# Substitutions in a nanobody against a Chloroflexota N-acetyltransferase

The starting design was a 113-residue nanobody (VHH), modelled with its three CDRs and part of its framework against an N-acetyltransferase from Chloroflexota, possibly one domain of the protein. Structures and outcomes here were computed, not measured, with binding changes reflecting how a structure predictor rated each variant's interface.

Target: MLEIRPATFEEILNLRHEVLRAGRPLESAYYPGDESGAGAHWGAWSGGELAACVSLYTVEGPSTQLRGAATAPQWRNRGIGEALMRTAIAAWWADTSAPRDLWCNARVAAITLYERLGFIPEGERFEFPQVGPHQRMRWVAP

Starting nanobody: QVQLQESGGGLVQAGGSLRLSCAASGNIFSFFDMGWYRQAPGKEREFVAAIDYSGSTSYADSVKGRFTISRDNAKNTVYLQMNSLKPEDTAVYYCASDGGEYWGQGTQVTVSS

The two are predicted to dock like this:
Amino acid sequence: MLEIRPATFEEILNLRHEVLRAGRPLESAYYPGDESGAGAHWGAWSGGELAACVSLYTVEGPSTQLRGAATAPQWRNRGIGEALMRTAIAAWWADTSAPRDLWCNARVAAITLYERLGFIPEGERFEFPQVGPHQRMRWVAP
Amino acid sequence: QVQLQESGGGLVQAGGSLRLSCAASGNIFSFFDMGWYRQAPGKEREFVAAIDYSGSTSYADSVKGRFTISRDNAKNTVYLQMNSLKPEDTAVYYCASDGGEYWGQGTQVTVSS
């Protein structure tokens, strides 16, 4: 069965690296605050295997950035990444001490998923050749 | 947090040269892709040049052969050497990192005819 829970950075690092930073040094999968323990990481396990991960960070503004959303290729198109992110967003929203502003930089191919989660596009798309087109998106509370 | 600060913009005559710098704060610079974008008045922001963590470069067709991107990981700095400048290169130039996660505030480049 699917288990969704908070995770340590160490638990999610390899999946994040394999999906988002394939072929690059492992250190390229570190985000600001990870070494100091500042990120709030989440994972989805199926049969003891980590199928998906995502992280939330408090950043300047103050705001909350959702970052590092990754689903292992063998687990894609099963709603696992969406279920994981719904759980993480719900927990963040319930935490009254967290910044109330939530945003992400979404790959263009994933925009429909983020729209189902309640994000709307904000601003222009952008692209780096090595990472492809992205769209900033902002979460709108129900 | 990572901050990016551009410098080196200014006014230059057509055919001239200018070198932009982008200094990054923090320890992540050597592991991330870096790039330059530009935005002219009334136009959308457009890609100019990128350099990945390994030093591999990419350029927009409009700047190939005239602009050179480079990086100095010891100084956490990326550079854009702009030669043979044209009036259509006039824009605010933005430094960006890692798929647009971090952006500078921009530096103005104005090329007079």

Numbering is sequential along each chain and follows no antibody scheme.

The binder's D33, D98 and E101 formed salt bridges with a group of target arginines: R21, R24 and R67. Binder F31 and Y53 lay against the target's G23–S28 stretch, while framework Y37, F47 and W103 covered target F126–P129. Each trial was built on and compared with the current lead, initially this design.

## Trial 1: G35→S/S58→F/G99→D

Binder G35 (CDR1) grazed target F128, S58 (CDR2) grazed P129, and G99 (CDR3) lay lightly against F126, F128, V131 and H134. The variant ranked lower and had no reliable pose. Aspartate may suit that largely nonpolar patch poorly, but any of the three substitutions could have been responsible.

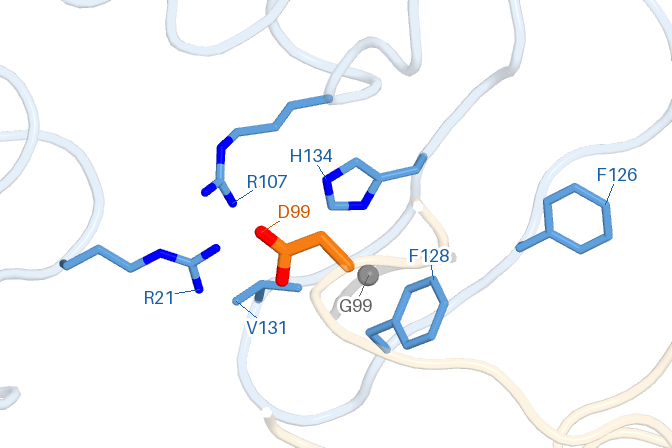
G99→D near target F126, F128, V131 and H134, with the old side chain gray, the new one orange and target residues blue. Only one of the repeated predictions is pictured each time, with dashes for its possible hydrogen bonds; the text goes by what most predictions agree on, which may be fewer bonds.

## Trial 2: E101→W

In CDR3, E101 hydrogen-bonded to target Q65 and N105 and formed a salt bridge with R67. Tryptophan was predicted to impair binding, and the complex could not be modelled confidently. In this background, the ring apparently did not make up for the lost polar contacts.

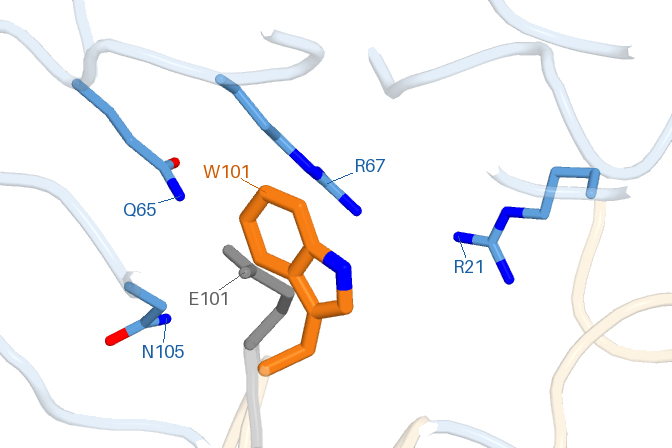
E101→W, overlaid on the earlier pose, with target Q65, R67 and N105.

## Trial 3: G35→N/Y53→L/Y102→F

Binder G35 skimmed target F128. Y53 (CDR2) rested on R24 and P25 and hydrogen-bonded to the G23 backbone, while Y102 (CDR3) touched P32 and hydrogen-bonded to R67. Predicted affinity decreased sharply, and no dependable pose emerged. Losing both tyrosine hydroxyls or crowding position 35 could explain it.

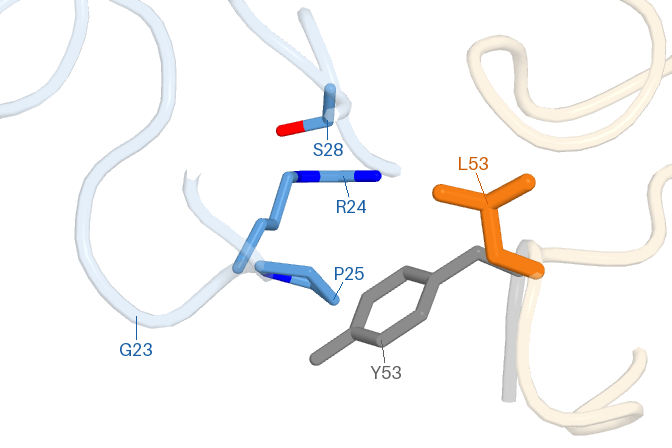
Y53→L, overlaid on the earlier pose, with target G23, R24 and P25.

## Trial 4: A96→L/Y102→G

In CDR3, A96 sat against target F128, and Y102 contacted P32 and R67. The pair came out behind in the prediction.

L96 reached both F126 and F128, but G102 held no steady contact. Binder D98 gained contact with F128 and lost its salt bridge to R67, Y37 stopped packing against F128, and E101 lost its bond to Q65. The weakened polar network probably outweighed the added packing.

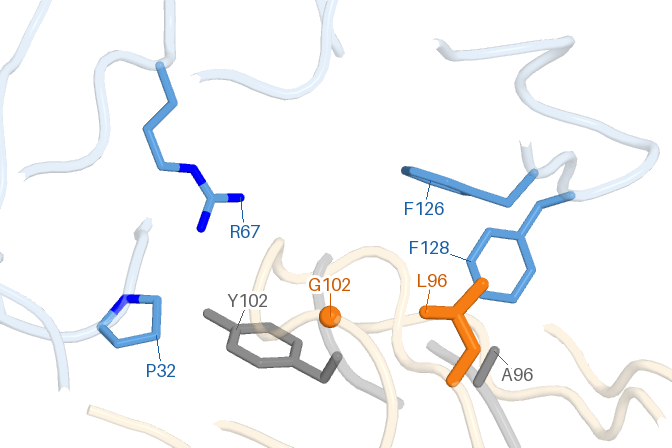
A96→L/Y102→G with target P32, R67, F126 and F128.

## Trial 5: G35→E

Binder G35 made only glancing contact with target F128. With glutamate there, the nanobody was predicted to bind much worse and found no convincing pose. All three replacements tried here appeared in losing variants, suggesting little room for a side chain, though only this one was tested alone.

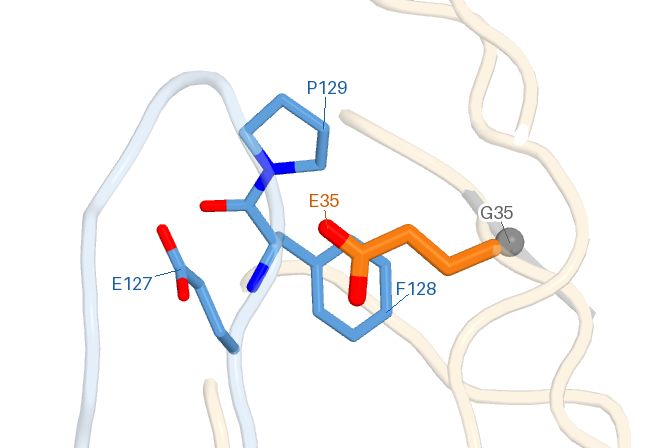
G35→E, overlaid on the earlier pose, with target E127, F128 and P129.

## Trial 6: F31→L/F32→L

In CDR1, F31 lay across target P25, E27 and S28, whereas F32 had no steady target contact. This variant ranked far lower, with an uncertain pose. Leucine may not replace the flat ring at 31, or the change at 32 may have disturbed the loop.

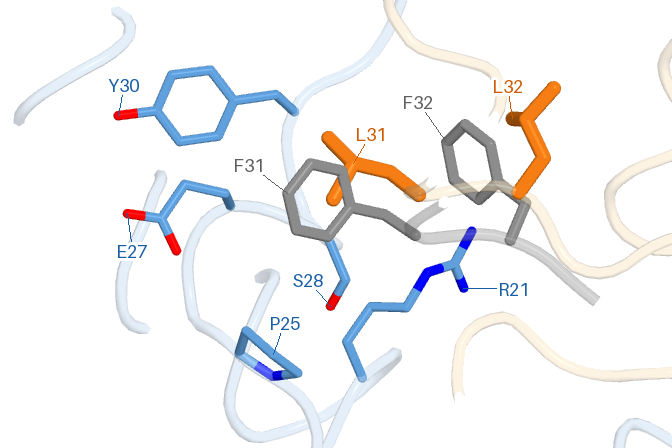
F31→L/F32→L with target P25, E27, S28 and Y30.

## Trial 7: G100→D

CDR3's G100 lay just within reach of target N105, F126 and F128. Aspartate was predicted to impair binding severely, leaving no trustworthy pose. It may have forced a charge against the two rings, or the loop may need glycine's backbone freedom.

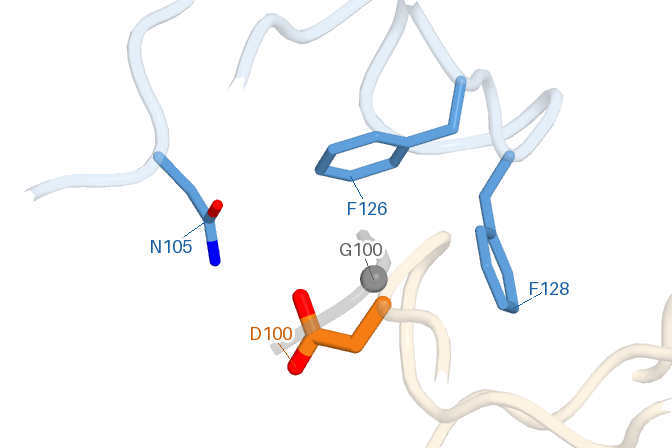
G100→D, overlaid on the earlier pose, with target N105, F126 and F128.

## Trial 8: G99→K

Binder G99 brushed target F126, F128, V131 and H134. Predicted affinity was essentially unchanged with lysine, and the substitution was not kept. K99 packed against V131, presumably through its hydrocarbon stem, so the site appeared to have room for a long side chain.

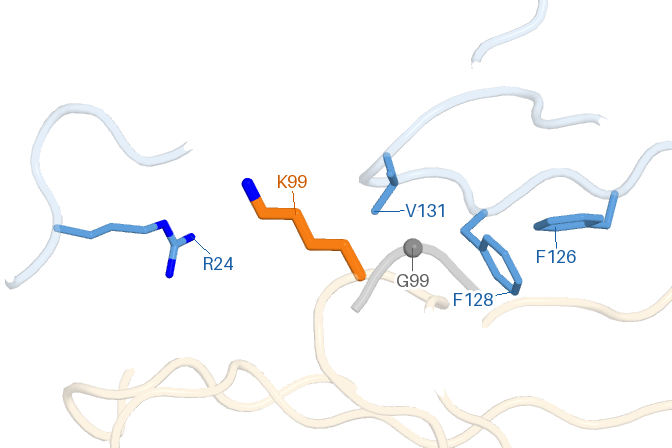
G99→K with target R24, F126, F128 and V131.

## Trial 9: F31→Y/D52→T/Y53→W

Binder F31 and Y53 covered the target's G23–S28 stretch, and D52 (CDR2) only just reached Q130. The variant ranked about level with the current lead, which stayed in place.

Binder Y31 kept target E27 and S28 but not P25, and T52 leaned on Q130. W53 retained R24 and P25 without the hydrogen bond to G23. Exchanging one aromatic ring for another seemed tolerable.

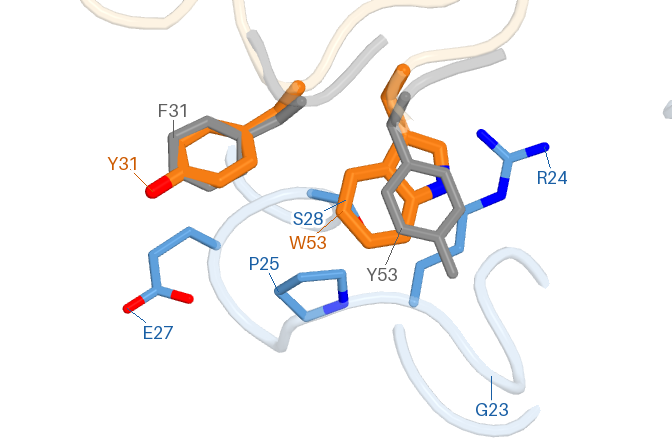
F31→Y/Y53→W with target G23, R24, P25, E27 and S28.

## Trial 10: F31→N/F32→Y/D33→E

Within CDR1, F31 contacted target P25, E27 and S28, F32 had no stable partner, and D33 formed a salt bridge with R24. The combination came out far behind in the prediction, without a credible pose. Glutamate preserved the charge but may have misplaced it, and the ring at 31 was lost at the same time.

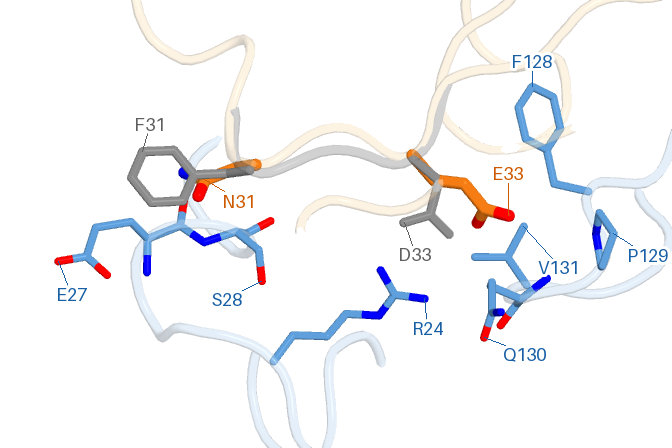
D33→E/F31→N, overlaid on the earlier pose, with target R24, E27 and S28.

## Trial 11: F31→N/D52→T/Y53→M

Binder F31 and Y53 flanked target P25, and D52 grazed Q130. Predicted affinity decreased steeply, and the placement was unreliable. T52 had been tolerated in trial 9, so removal of the two rings was the likelier cause.

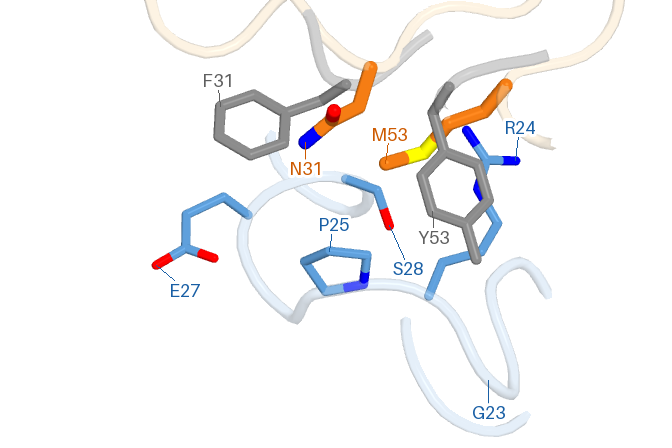
Y53→M/F31→N with target G23, R24, P25, E27 and S28.

## Trial 12: F31→L/D98→S/G100→A

Binder F31 rested on target P25, E27 and S28. In CDR3, D98 bridged R21 and R67, and G100 skimmed N105, F126 and F128. The variant was predicted to bind far worse and gave no secure pose. Serine cannot form salt bridges, but the lost ring and added methyl group were also plausible causes.

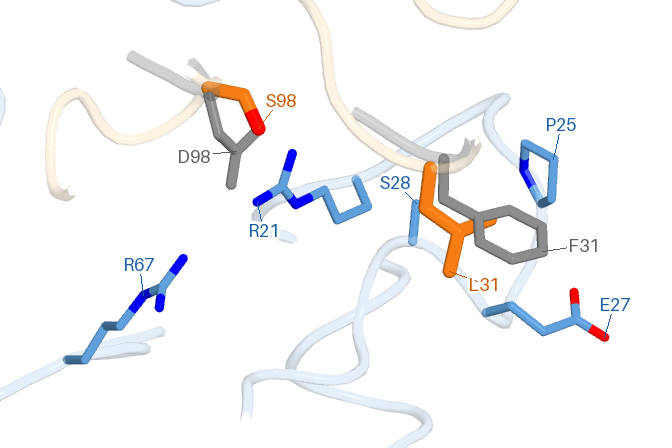
F31→L/D98→S, overlaid on the earlier pose, with target R21, P25, E27, S28 and R67.

## Trial 13: F31→R/D52→T/Y102→F

Binder F31 covered target P25, E27 and S28, D52 brushed Q130, and Y102 contacted P32 and R67. The result ranked much lower, with no well-defined pose. Any attraction between arginine and E27 apparently failed to offset losing the ring at 31, the hydroxyl at 102, or both.

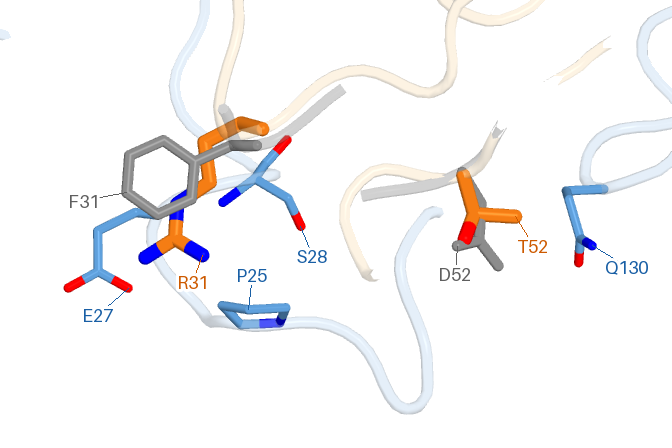
F31→R/D52→T, overlaid on the earlier pose, with target P25, E27, S28 and Q130.

## Trial 14: I28→L

I28 in CDR1 made marginal contact with target P32. Leucine was predicted to improve binding, and this variant became the current lead.

L28 packed against target Y30, Y31 and P32, and neighbouring binder N27 gained a hydrogen bond to E35. Leucine branches farther from the backbone than isoleucine, which probably fitted this ring-rich surface better.

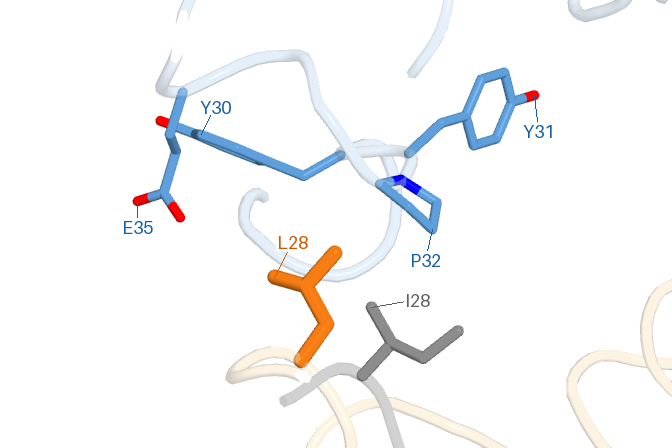
I28→L with target Y30, Y31, P32 and E35.

## Trial 15: E101→W

With L28 in place, binder E101 still bonded to target Q65, N105 and R67. Tryptophan came out far behind in the prediction.

The pose shifted, with W101 against target P32, Y57, V59, Q65 and R67. Binder S54 and S56 hydrogen-bonded to Q130, and S56 touched P129. However, L28 left target Y30 and Y31, and N27 lost E35. Accommodating the ring seemingly cost the recent CDR1 gains.

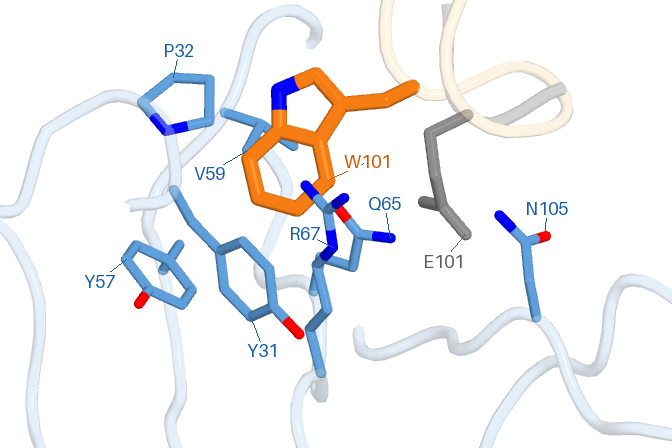
E101→W with target P32, Y57, V59, Q65 and R67.

## Trial 16: S56→K/E101→W

S56 in CDR2 had no steady target contact, while E101 held target Q65, N105 and R67. Predicted affinity increased, and both substitutions entered the current lead.

K56 lay against Q130, and W101 settled on target Q65, R67, W103, C104 and N105. Binder Y102 lost its bond to R67, but Q1 bonded to the E60 backbone, D33 reached F128 and E44 met E124.

Only K56 distinguished this variant from trial 15, so it accounted for the reversal, perhaps by favoring a pose in which the tryptophan fitted. It was never tested without W101.

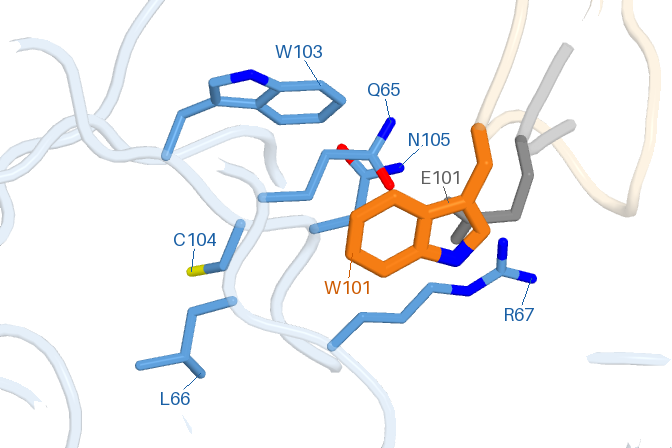
E101→W with target Q65, R67, W103, C104 and N105.

## Trial 17: F32→M/M34→T/G99→F

In CDR1, F32 now grazed target P32, and M34 grazed F128. Binder G99 lightly touched F126 and F128. The variant ranked higher and became the current lead.

F99 packed against target R21, F128 and V131, while M32 had no steady contact and T34 remained peripheral. Binder Y53 and Y102 regained their bonds to G23 and R67, and Y37 packed against E127. Binder Q1 lost E60, and V2 lost P32. The new ring plausibly filled space that glycine had left empty, although no variant isolated its effect.

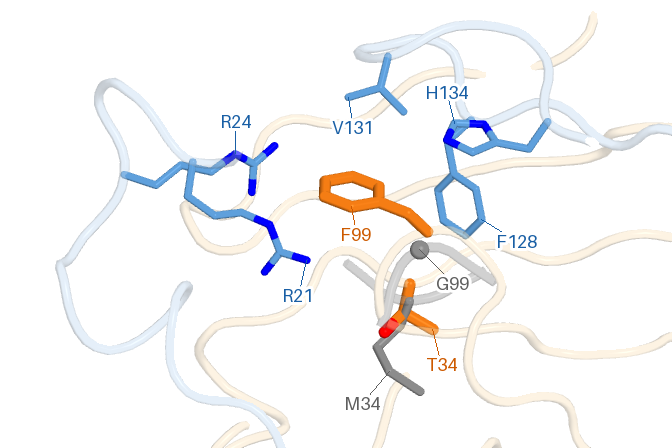
G99→F/M34→T with target R21, R24, F128 and V131.

## The resulting design

The best design carried I28→L/F32→M/M34→T/S56→K/G99→F/E101→W. It ranked far higher than the start, with a confidently predicted interface.

Sequence: QVQLQESGGGLVQAGGSLRLSCAASGNLFSFMDTGWYRQAPGKEREFVAAIDYSGKTSYADSVKGRFTISRDNAKNTVYLQMNSLKPEDTAVYYCASDFGWYWGQGTQVTVSS

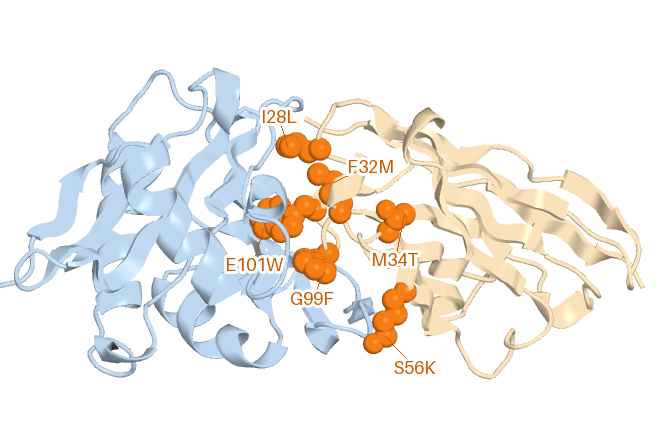
The whole complex, with the target pale blue, the binder pale orange and side chains that differ from the start as orange spheres.

## What the predictions favor against this target

The predictions favored keeping aspartates at binder 33 and 98, facing target R24 and R21/R67, and tyrosine at 102, bonded to R67. They also favored aromatic rings at binder 31 and 53 around target P25. These preferences rested on contacts and on combined substitutions.

Elsewhere they favored nonpolar packing: binder L28 on target Y30–P32, F99 beside F128 and V131, and framework Y37, F47 and W103 over F126–P129. Tryptophan at binder 101, against target Q65, R67 and W103–N105, was favored only together with lysine at 56.

Binder 35 and 100 were best left as glycine, since an acidic side chain at either was enough for a large predicted loss. The other changes to avoid were non-aromatic residues at 31 or 53, removal of the hydroxyl at 102, and W101 without K56.